Biochemist: Which surface does this 79-residue minibinder cover? The target is an excisionase-family DNA binding domain-containing protein from Cellulomonas.

Target: MSATAQVHITTDRSPVVREDRVLNVVVENDDRLLLTVVEAARRLGIGRTLMYDLLAAGEITSVHVGRLHKIPVAALEAYVARLTATVPGVR

Starting binder: SVRMVQRRFEVAYRRLARRAGRRVMRAARRLRRYIRRFVRRGPSEANERRARVAVSMLEDEGLDARRFSRFVSRMIAAS

Predicted complex (target, then binder):
């Protein structure tokens, strides 16, 4: 069941409220440092198939926490930085 | 031995193929490729990474992939 309300308030930079505090309202602002493949793909705005291909190619670093396969947010940021540095016409 | 692990994997693979859909079978075929590569060429970081991603694909399709993860671990330990 996906009953998450779309009207939320977060610590800051929320589309609804821009505050630097922690609130008790349900907001999809996730501060987790380690993501699942699905969450990482969503953060990049790409599909799961492409995410798996990037992981398999070693383009995005992942880690294991026990048996859990997780993608650090820093690995996503590093990937985006490399893209913007290597694409012609993009700084 | 790596060949024994491979044989047990092939049994599990065939059982999966009888009922699994296209997405699951895409992941399973990748894993089979990388298991076979362990047998032929021994371990490598790239092959291990690819095998682990294939297991992750199975998990994301709702399969209890603990058995398949163990195959990868056993291949690494045996090689």
């Amino acid at each position: 069941m996906s009953a998450t309300a779309q009207v939320h308030i977060t610590t800051d930079r929320s589309p609804v409220v821009r505050e630097d505090r922690v609130l008790n309202v349900v907001v999809e602002n996730d501060d987790r440092l380690l993501l699942t493949v699905v969450e990482a793909a969503r953060r990049l705005g790409i599909g799961r198939t492409l995410m798996y291909d990037l992981l398999a190619a070693g383009e995005i670093t992942s880690v294991h926490v026990g048996r859990l396969h997780k993608i650090p947010v820093a690995a996503l940021e590093a990937y985006v930085a490399r893209l913007t540095a290597t694409v012609p016409g993009v700084r | 031995s790596v060949r024994m692990v491979q044989r047990r994997f092939e049994v599990a693979y065939r059982r999966l193929a009888r009922r699994a859909g296209r997405r699951v079978m895409r992941a399973a075929r990748r894993l089979r490729r990388y298991i076979r590569r362990f047998v032929r060429r021994g371990p490598s970081e790239a092959n291990e990474r690819r095998a682990r991603v294939a297991v992750s694909m199975l998990e994301d399709e709702g399969l209890d992939a603990r058995r398949f993860s163990r195959f990868v671990s056993r291949m690494i330990a045996a090689s």

Structural biologist: It covers the target helix bearing R48, Y52, D53, L55 and A56, plus nearby strand residue H69 and loop residue R67. The binder's third helix supplies most contacts. All complexes here are modelled, and the binding outcomes are predictions, not measurements.

Biochemist: How would you categorise N47E+R52S+S73D: affinity-enhancing, reducing or neutral?

Structural biologist: Strongly enhancing, by prediction, so it becomes the incumbent. Binder positions 47 and 52 in helix 3 and 73 in helix 4 start without steady contacts, and afterwards only S52 grazes target H64. The pose shifts, however. Binder R8 now packs against and hydrogen-bonds to target H64, binder R23 leaves the like-charged target R48, and binder R30 loses its salt bridge to target D53. This repositioning may explain the gain, but no single substitution can take credit.

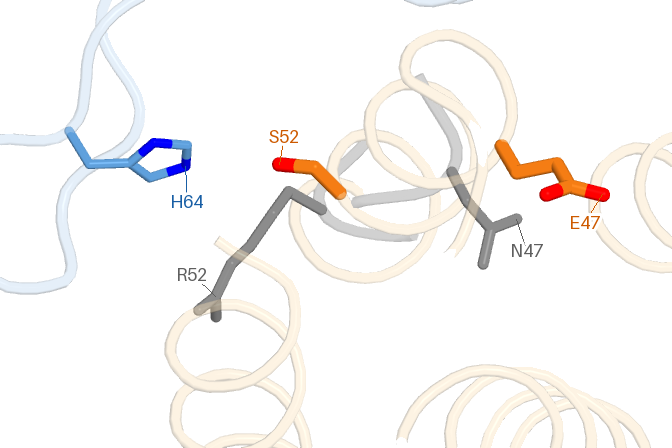
Binder substitutions R52S and N47E with target H64, showing old side chains in gray, new ones in orange and the target residue in blue. Each close-up shows one of several predicted models, with close polar atoms joined by dashes; the text goes by what most predictions agree on, which may be fewer bonds.

Biochemist: Tell me whether M57I improves affinity.

Structural biologist: No, predicted affinity drops sharply. Both side chains pack against target Y52 from helix 3. Target R48 trades a hydrogen bond with binder E61's backbone for a salt bridge with binder D60. Perhaps branched isoleucine fits the tyrosine ring less well than flexible methionine.

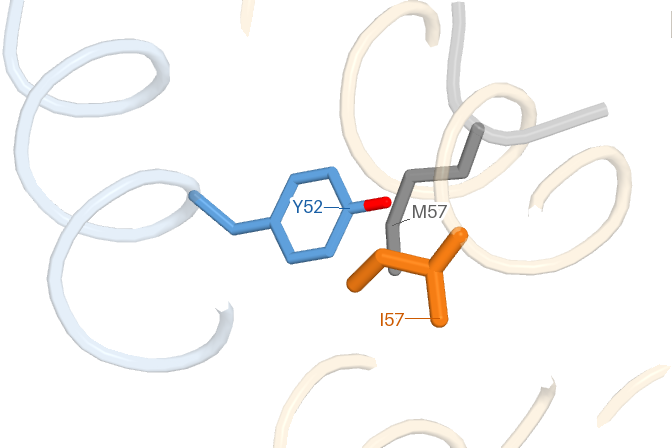
Binder substitution M57I with target Y52.

Biochemist: Does R8Y+R15A+R50H represent an improvement in binding?

Structural biologist: No, a predicted regression. In helix 1, binder Y8 packs against target H64, G66 and R67, but exchanges arginine's hydrogen bond to H64 for one to G66's backbone. Binder A15 removes a positive charge near target R67, and binder H50 turns a glancing contact with target A56 into packing and a hydrogen bond. These apparent gains do not pay off, and the cause is not isolated.

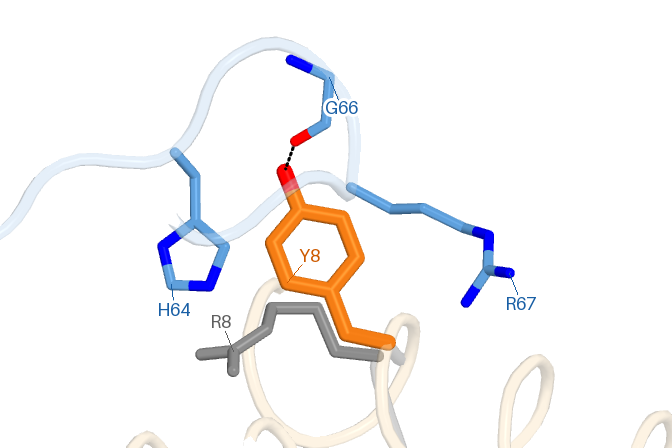
Binder substitution R8Y with target H64, G66 and R67.

Biochemist: Which category fits R50L+D60I+R67Q?

Structural biologist: Strongly affinity-reducing in the model, with no reliable placement of the binder. In the incumbent, binder R50 grazes target A56, loop residue D60 hydrogen-bonds to target Y52, and binder R67 in helix 4 engages target R48, T49 and Y52. Isoleucine cannot make aspartate's side-chain hydrogen bond, which is one possible cause.

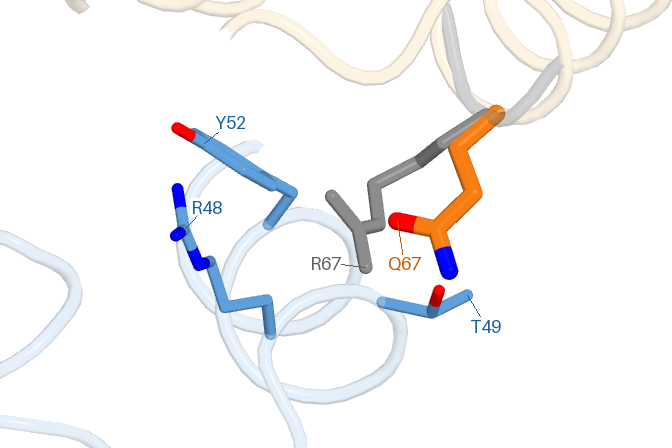
Binder substitution R67Q, overlaid on the incumbent's pose, with target R48, T49 and Y52.

Biochemist: Does E61P+R67A+S69E raise affinity?

Structural biologist: No, predicted affinity is about steady, and the incumbent stays. Binder P61 loses the backbone hydrogen bond to target R48, binder A67 only brushes target T49, and position 69 still has no steady partner. Meanwhile, binder D60 gains a salt bridge to target R48 and packs against R48 and Y52, which may compensate.

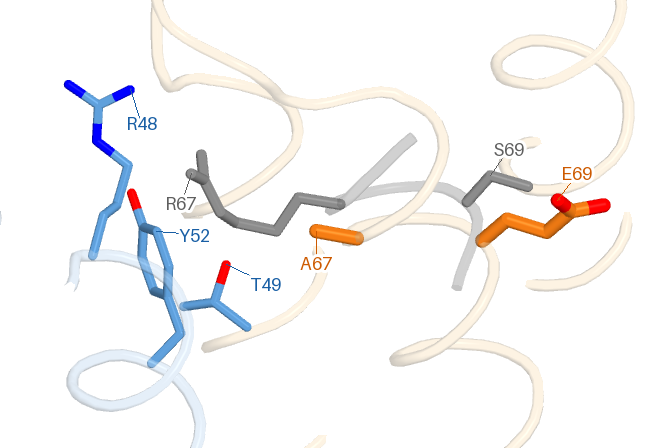
Binder substitutions R67A and S69E with target R48, T49 and Y52.

Biochemist: Is the R15E mutant an improvement?

Structural biologist: No, modelled binding is neither better nor worse, so it is not kept. This helix 1 substitution replaces a like-charge pairing with a salt bridge to target R67. That sounds favourable, but water may screen the pair enough that it matters little.

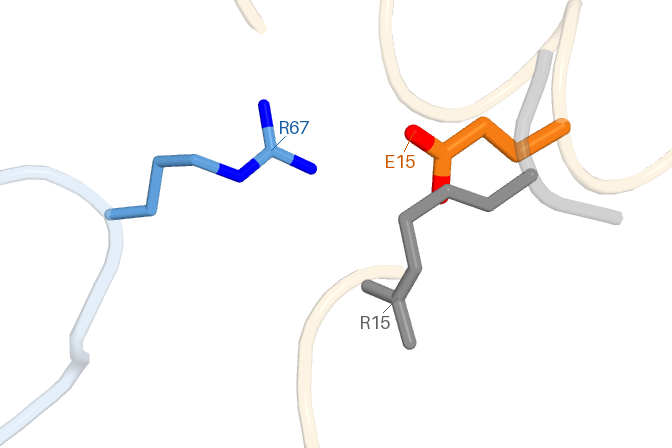
Binder substitution R15E with target R67.

Biochemist: How do you classify R8I+R49E+S56M?

Structural biologist: As strongly reducing predicted affinity. Binder I8 cannot keep the hydrogen bond to target H64. In helix 3, binder E49 loses arginine's hydrogen bonds to the backbone of target A56 and A57. Binder M56 swaps serine's bonds to target H64 and H69 for wider packing against target V37, Y52, L55 and H69. The added packing seems unable to repay the polar losses.

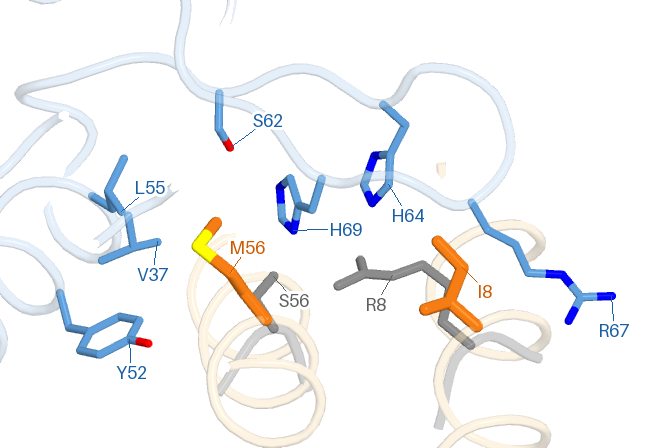
Binder substitutions S56M and R8I with target residues including V37, Y52, H64 and H69.

Biochemist: Tell me whether E59F+D60A+E61R strengthens binding.

Structural biologist: No, computed affinity falls steeply, and the pose is uncertain. Beforehand, binder E59 brushes target H64 and R67, binder D60 bonds to target Y52, and binder E61's backbone bonds to target R48. Stripping the acids from the end of helix 3 and its loop plausibly suits those target arginines poorly.

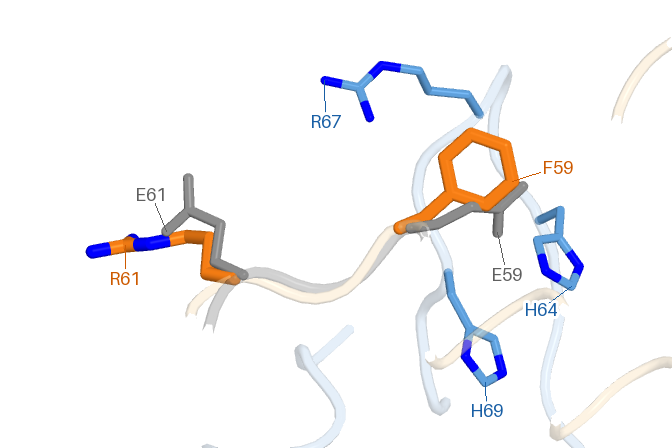
Binder substitutions E61R and E59F, overlaid on the incumbent's pose, with target H64, R67 and H69.

Biochemist: Does E59R alone represent an improvement?

Structural biologist: No, a large predicted regression. Where glutamate makes only light contact, the new arginine packs against target R67, and binder E61 loses its backbone bond to target R48. Bringing positive charges together may unsettle this stretch of the binder.

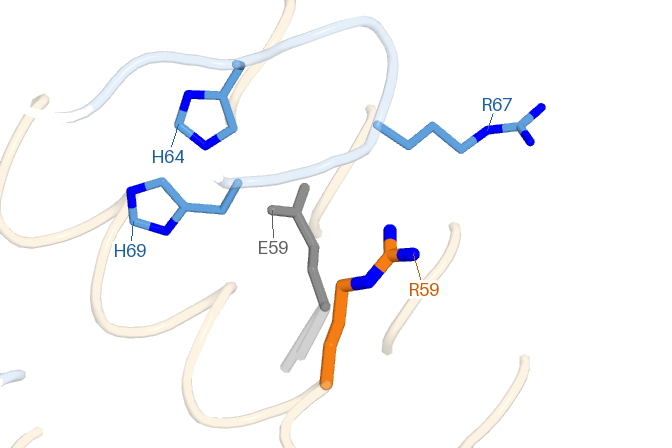
Binder substitution E59R with target H64, R67 and H69.

Biochemist: Is R49L enhancing, reducing or neutral?

Structural biologist: Strongly reducing, by prediction, with no dependable pose. Binder R49 lies against target A56, A57 and G58 and bonds to the backbone where the target helix ends. Helix ends of this kind expose carbonyl oxygens that suit arginine. Leucine cannot donate those hydrogen bonds, which probably explains the loss.

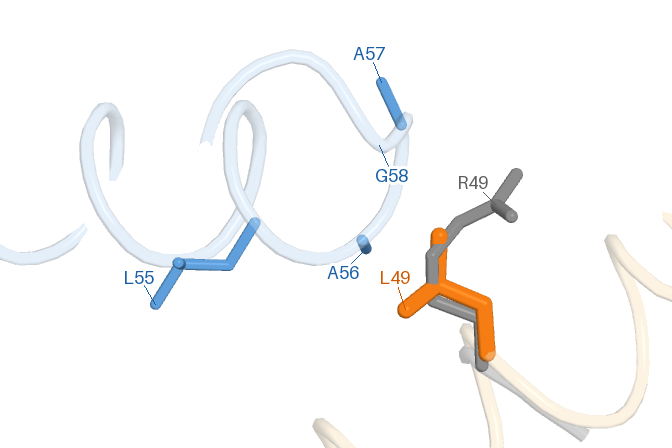
Binder substitution R49L with target L55, A56, A57 and G58.

Biochemist: Does P43A improve affinity?

Structural biologist: Yes, predicted affinity improves, and this mutant becomes the incumbent. Position 43 sits in the binder loop before helix 3, and neither residue touches the target steadily. Direct contacts do not explain the gain, though removing proline's backbone constraint might help the helix settle.

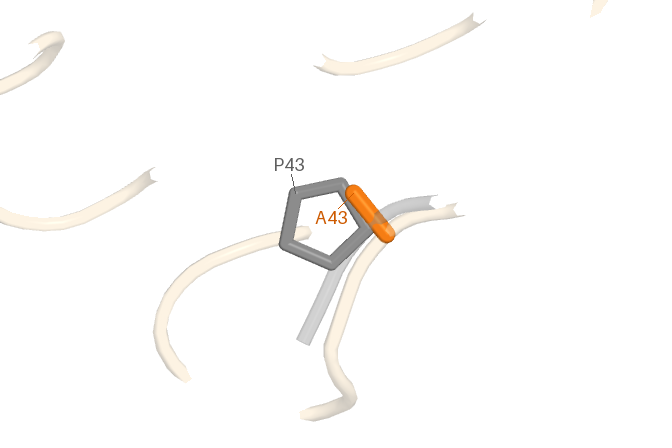
Binder substitution P43A, with no target residue near enough to draw.

Biochemist: Is V53W an improvement on that?

Structural biologist: No, a large regression in modelled binding. Binder V53 in helix 3 nestles against target Y52, L55 and A56. Tryptophan reaches further, to target V37, S62 and H69, but binder R8 loses target H64 and binder S56 stops packing against target H69. The bulky ring seems to displace its neighbours.

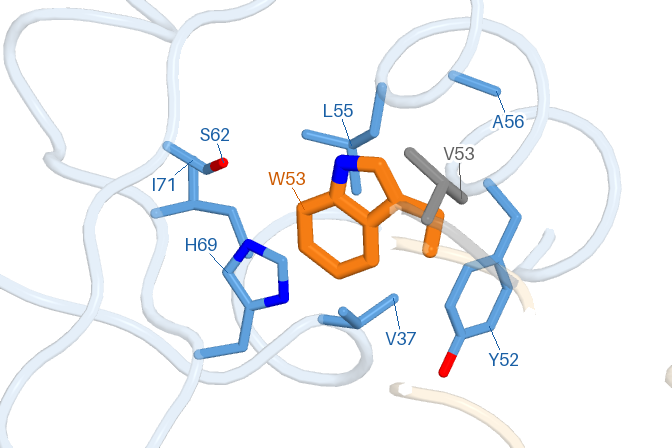
Binder substitution V53W with target residues including V37, Y52, L55, A56 and H69.

Biochemist: How would you categorise L63G?

Structural biologist: Affinity-reducing in the prediction. This binder loop position has no steady target contact before or after, so the contacts offer no explanation. Glycine might loosen the loop leading into helix 4.

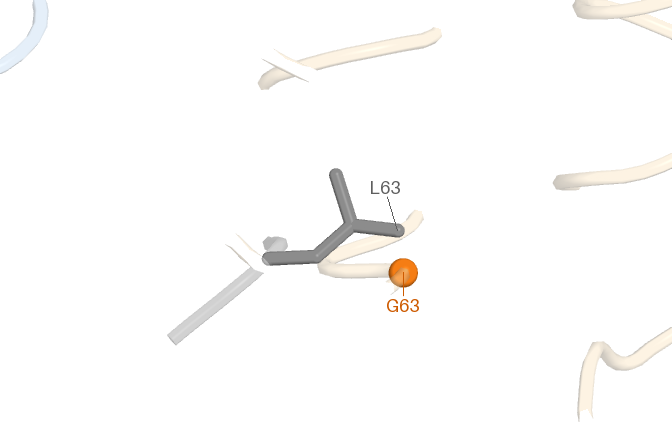
Binder substitution L63G, with no target residue within drawing range.

Biochemist: Tell me whether A17R+L63I+R67P improves affinity.

Structural biologist: No, expected affinity drops greatly, and the binder cannot be placed with confidence. Of these binder positions, only 67 steadily contacts the target in the incumbent, packing against target R48, T49 and Y52 and hydrogen-bonding to T49. Proline removes that side chain and may distort helix 4, although the other substitutions could contribute.

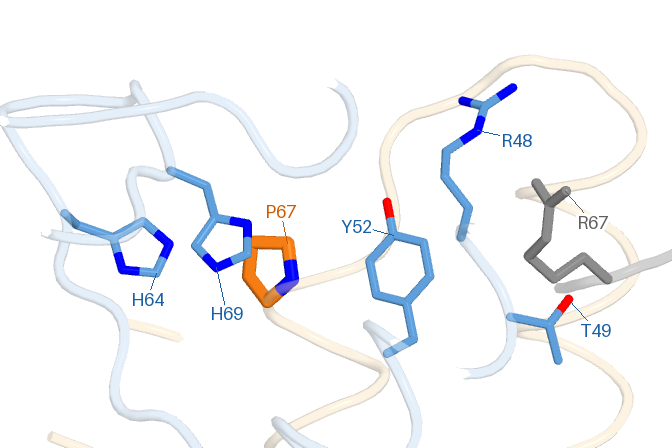
Binder substitution R67P, overlaid on the incumbent's pose, with target residues including R48, T49 and Y52.

Biochemist: Does R67N represent an improvement?

Structural biologist: No, a large predicted regression. Asparagine keeps the bond to target T49 but loses the packing against target R48 and Y52, while binder D60 gains a salt bridge to R48. Lost packing may matter unless something replaces it. The earlier mutant containing R67A holds level, but it carries other substitutions and gains packing through binder D60.

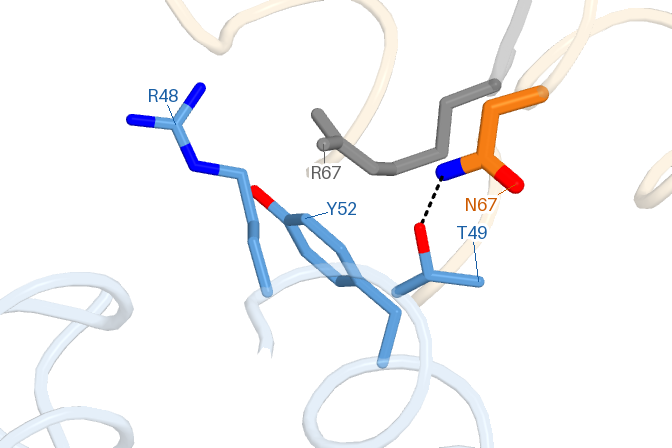
Binder substitution R67N with target R48, T49 and Y52.

Biochemist: Which category fits R74M?

Structural biologist: Affinity-reducing, as computed. Binder R74 in helix 4 forms a salt bridge with target D53, whereas uncharged methionine finds no lasting contact. Losing that charge pair is the likely cost.

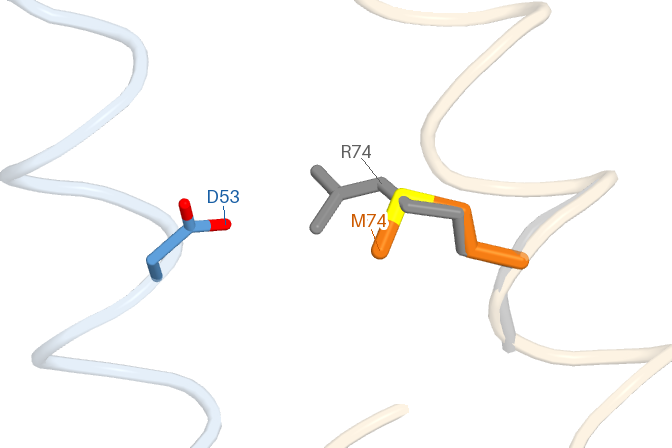
Binder substitution R74M with target D53.

Biochemist: Does R49L+E59H+G62E increase affinity?

Structural biologist: No, predicted affinity falls sharply. Binder L49 retains only packing against target A56, and binder H59 loses the hydrogen bond that E59 makes to target H64 in this incumbent. In the loop, binder E62 replaces glycine's backbone bond to target R48 with packing and a salt bridge. R49L is damaging alone in the earlier incumbent, so it could account for much of this.

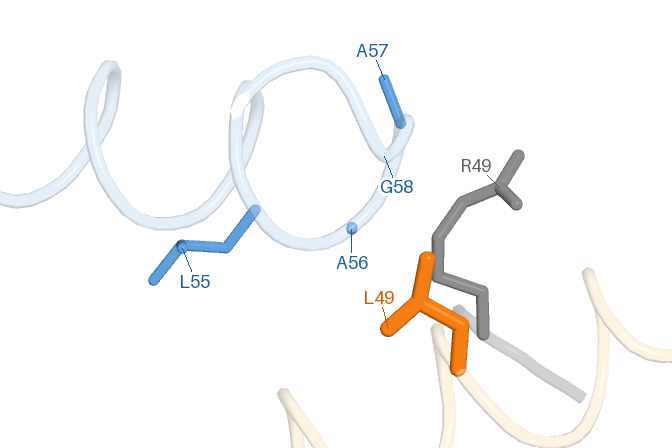
Binder substitution R49L from this combination, with target L55, A56, A57 and G58.

Biochemist: Is R49H+E61W+G62Q an improvement?

Structural biologist: No, a large predicted regression, without a trustworthy pose. Histidine may be too short to reproduce binder R49's bond to target A56. The other substitutions add bulk where binder E61 grazes target R48 and binder G62 bonds to it. Their effects cannot be separated.

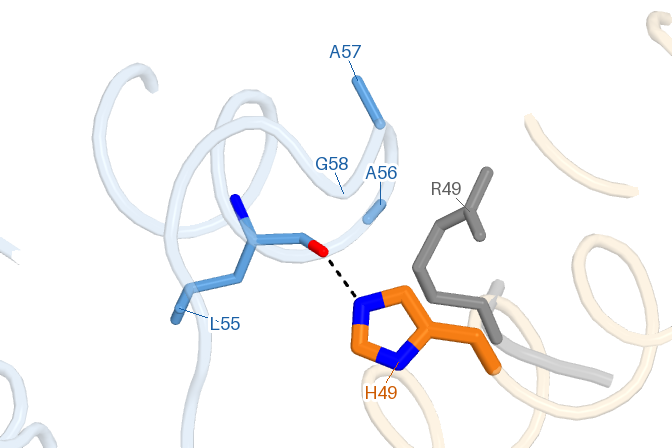
Binder substitution R49H with target L55, A56, A57 and G58.

Biochemist: Which design comes out best overall?

Structural biologist: The one carrying P43A+N47E+R52S+S73D, which is predicted to bind far better than the start.

Its sequence: SVRMVQRRFEVAYRRLARRAGRRVMRAARRLRRYIRRFVRRGASEAEERRASVAVSMLEDEGLDARRFSRFVDRMIAAS

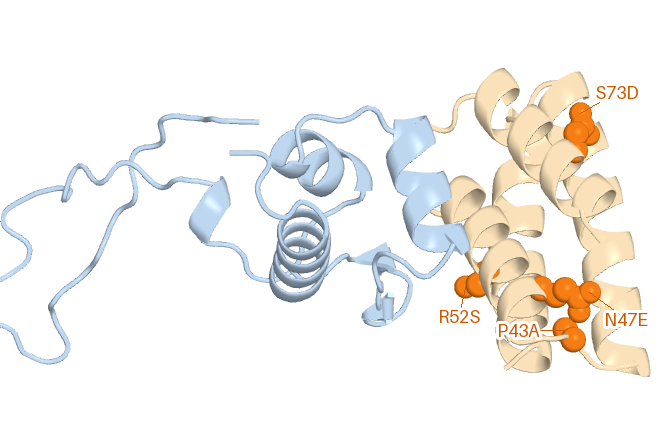
The whole final complex, with the target pale blue, the binder pale orange and side chains that differ from the start as orange spheres.

Biochemist: What does this target want from a binder?

Structural biologist: The predictions favour compact V53 and flexible M57 on the binder against the hydrophobic patch around target Y52. Around that centre they favour polar partners: binder R49 at the backbone of target A56, binder R8 and E59 at target H64, and binder R74 at target D53. The favoured design also sets small S56 against target H69, acidic D60 against target Y52 and H69, and G62's backbone against target R48. Binder R67's long side chain covers target R48, T49 and Y52, though alanine is tolerated in one combination.

The predictions disfavour great bulk at binder position 53, isoleucine at 57, positive charge at 59, glycine at 63 and replacing R49. Extra packing or a new salt bridge does not guarantee a gain. The modelled improvements come from positions with little or no target contact, which suggests preserving the contacting side chains while exploring the residues that position them.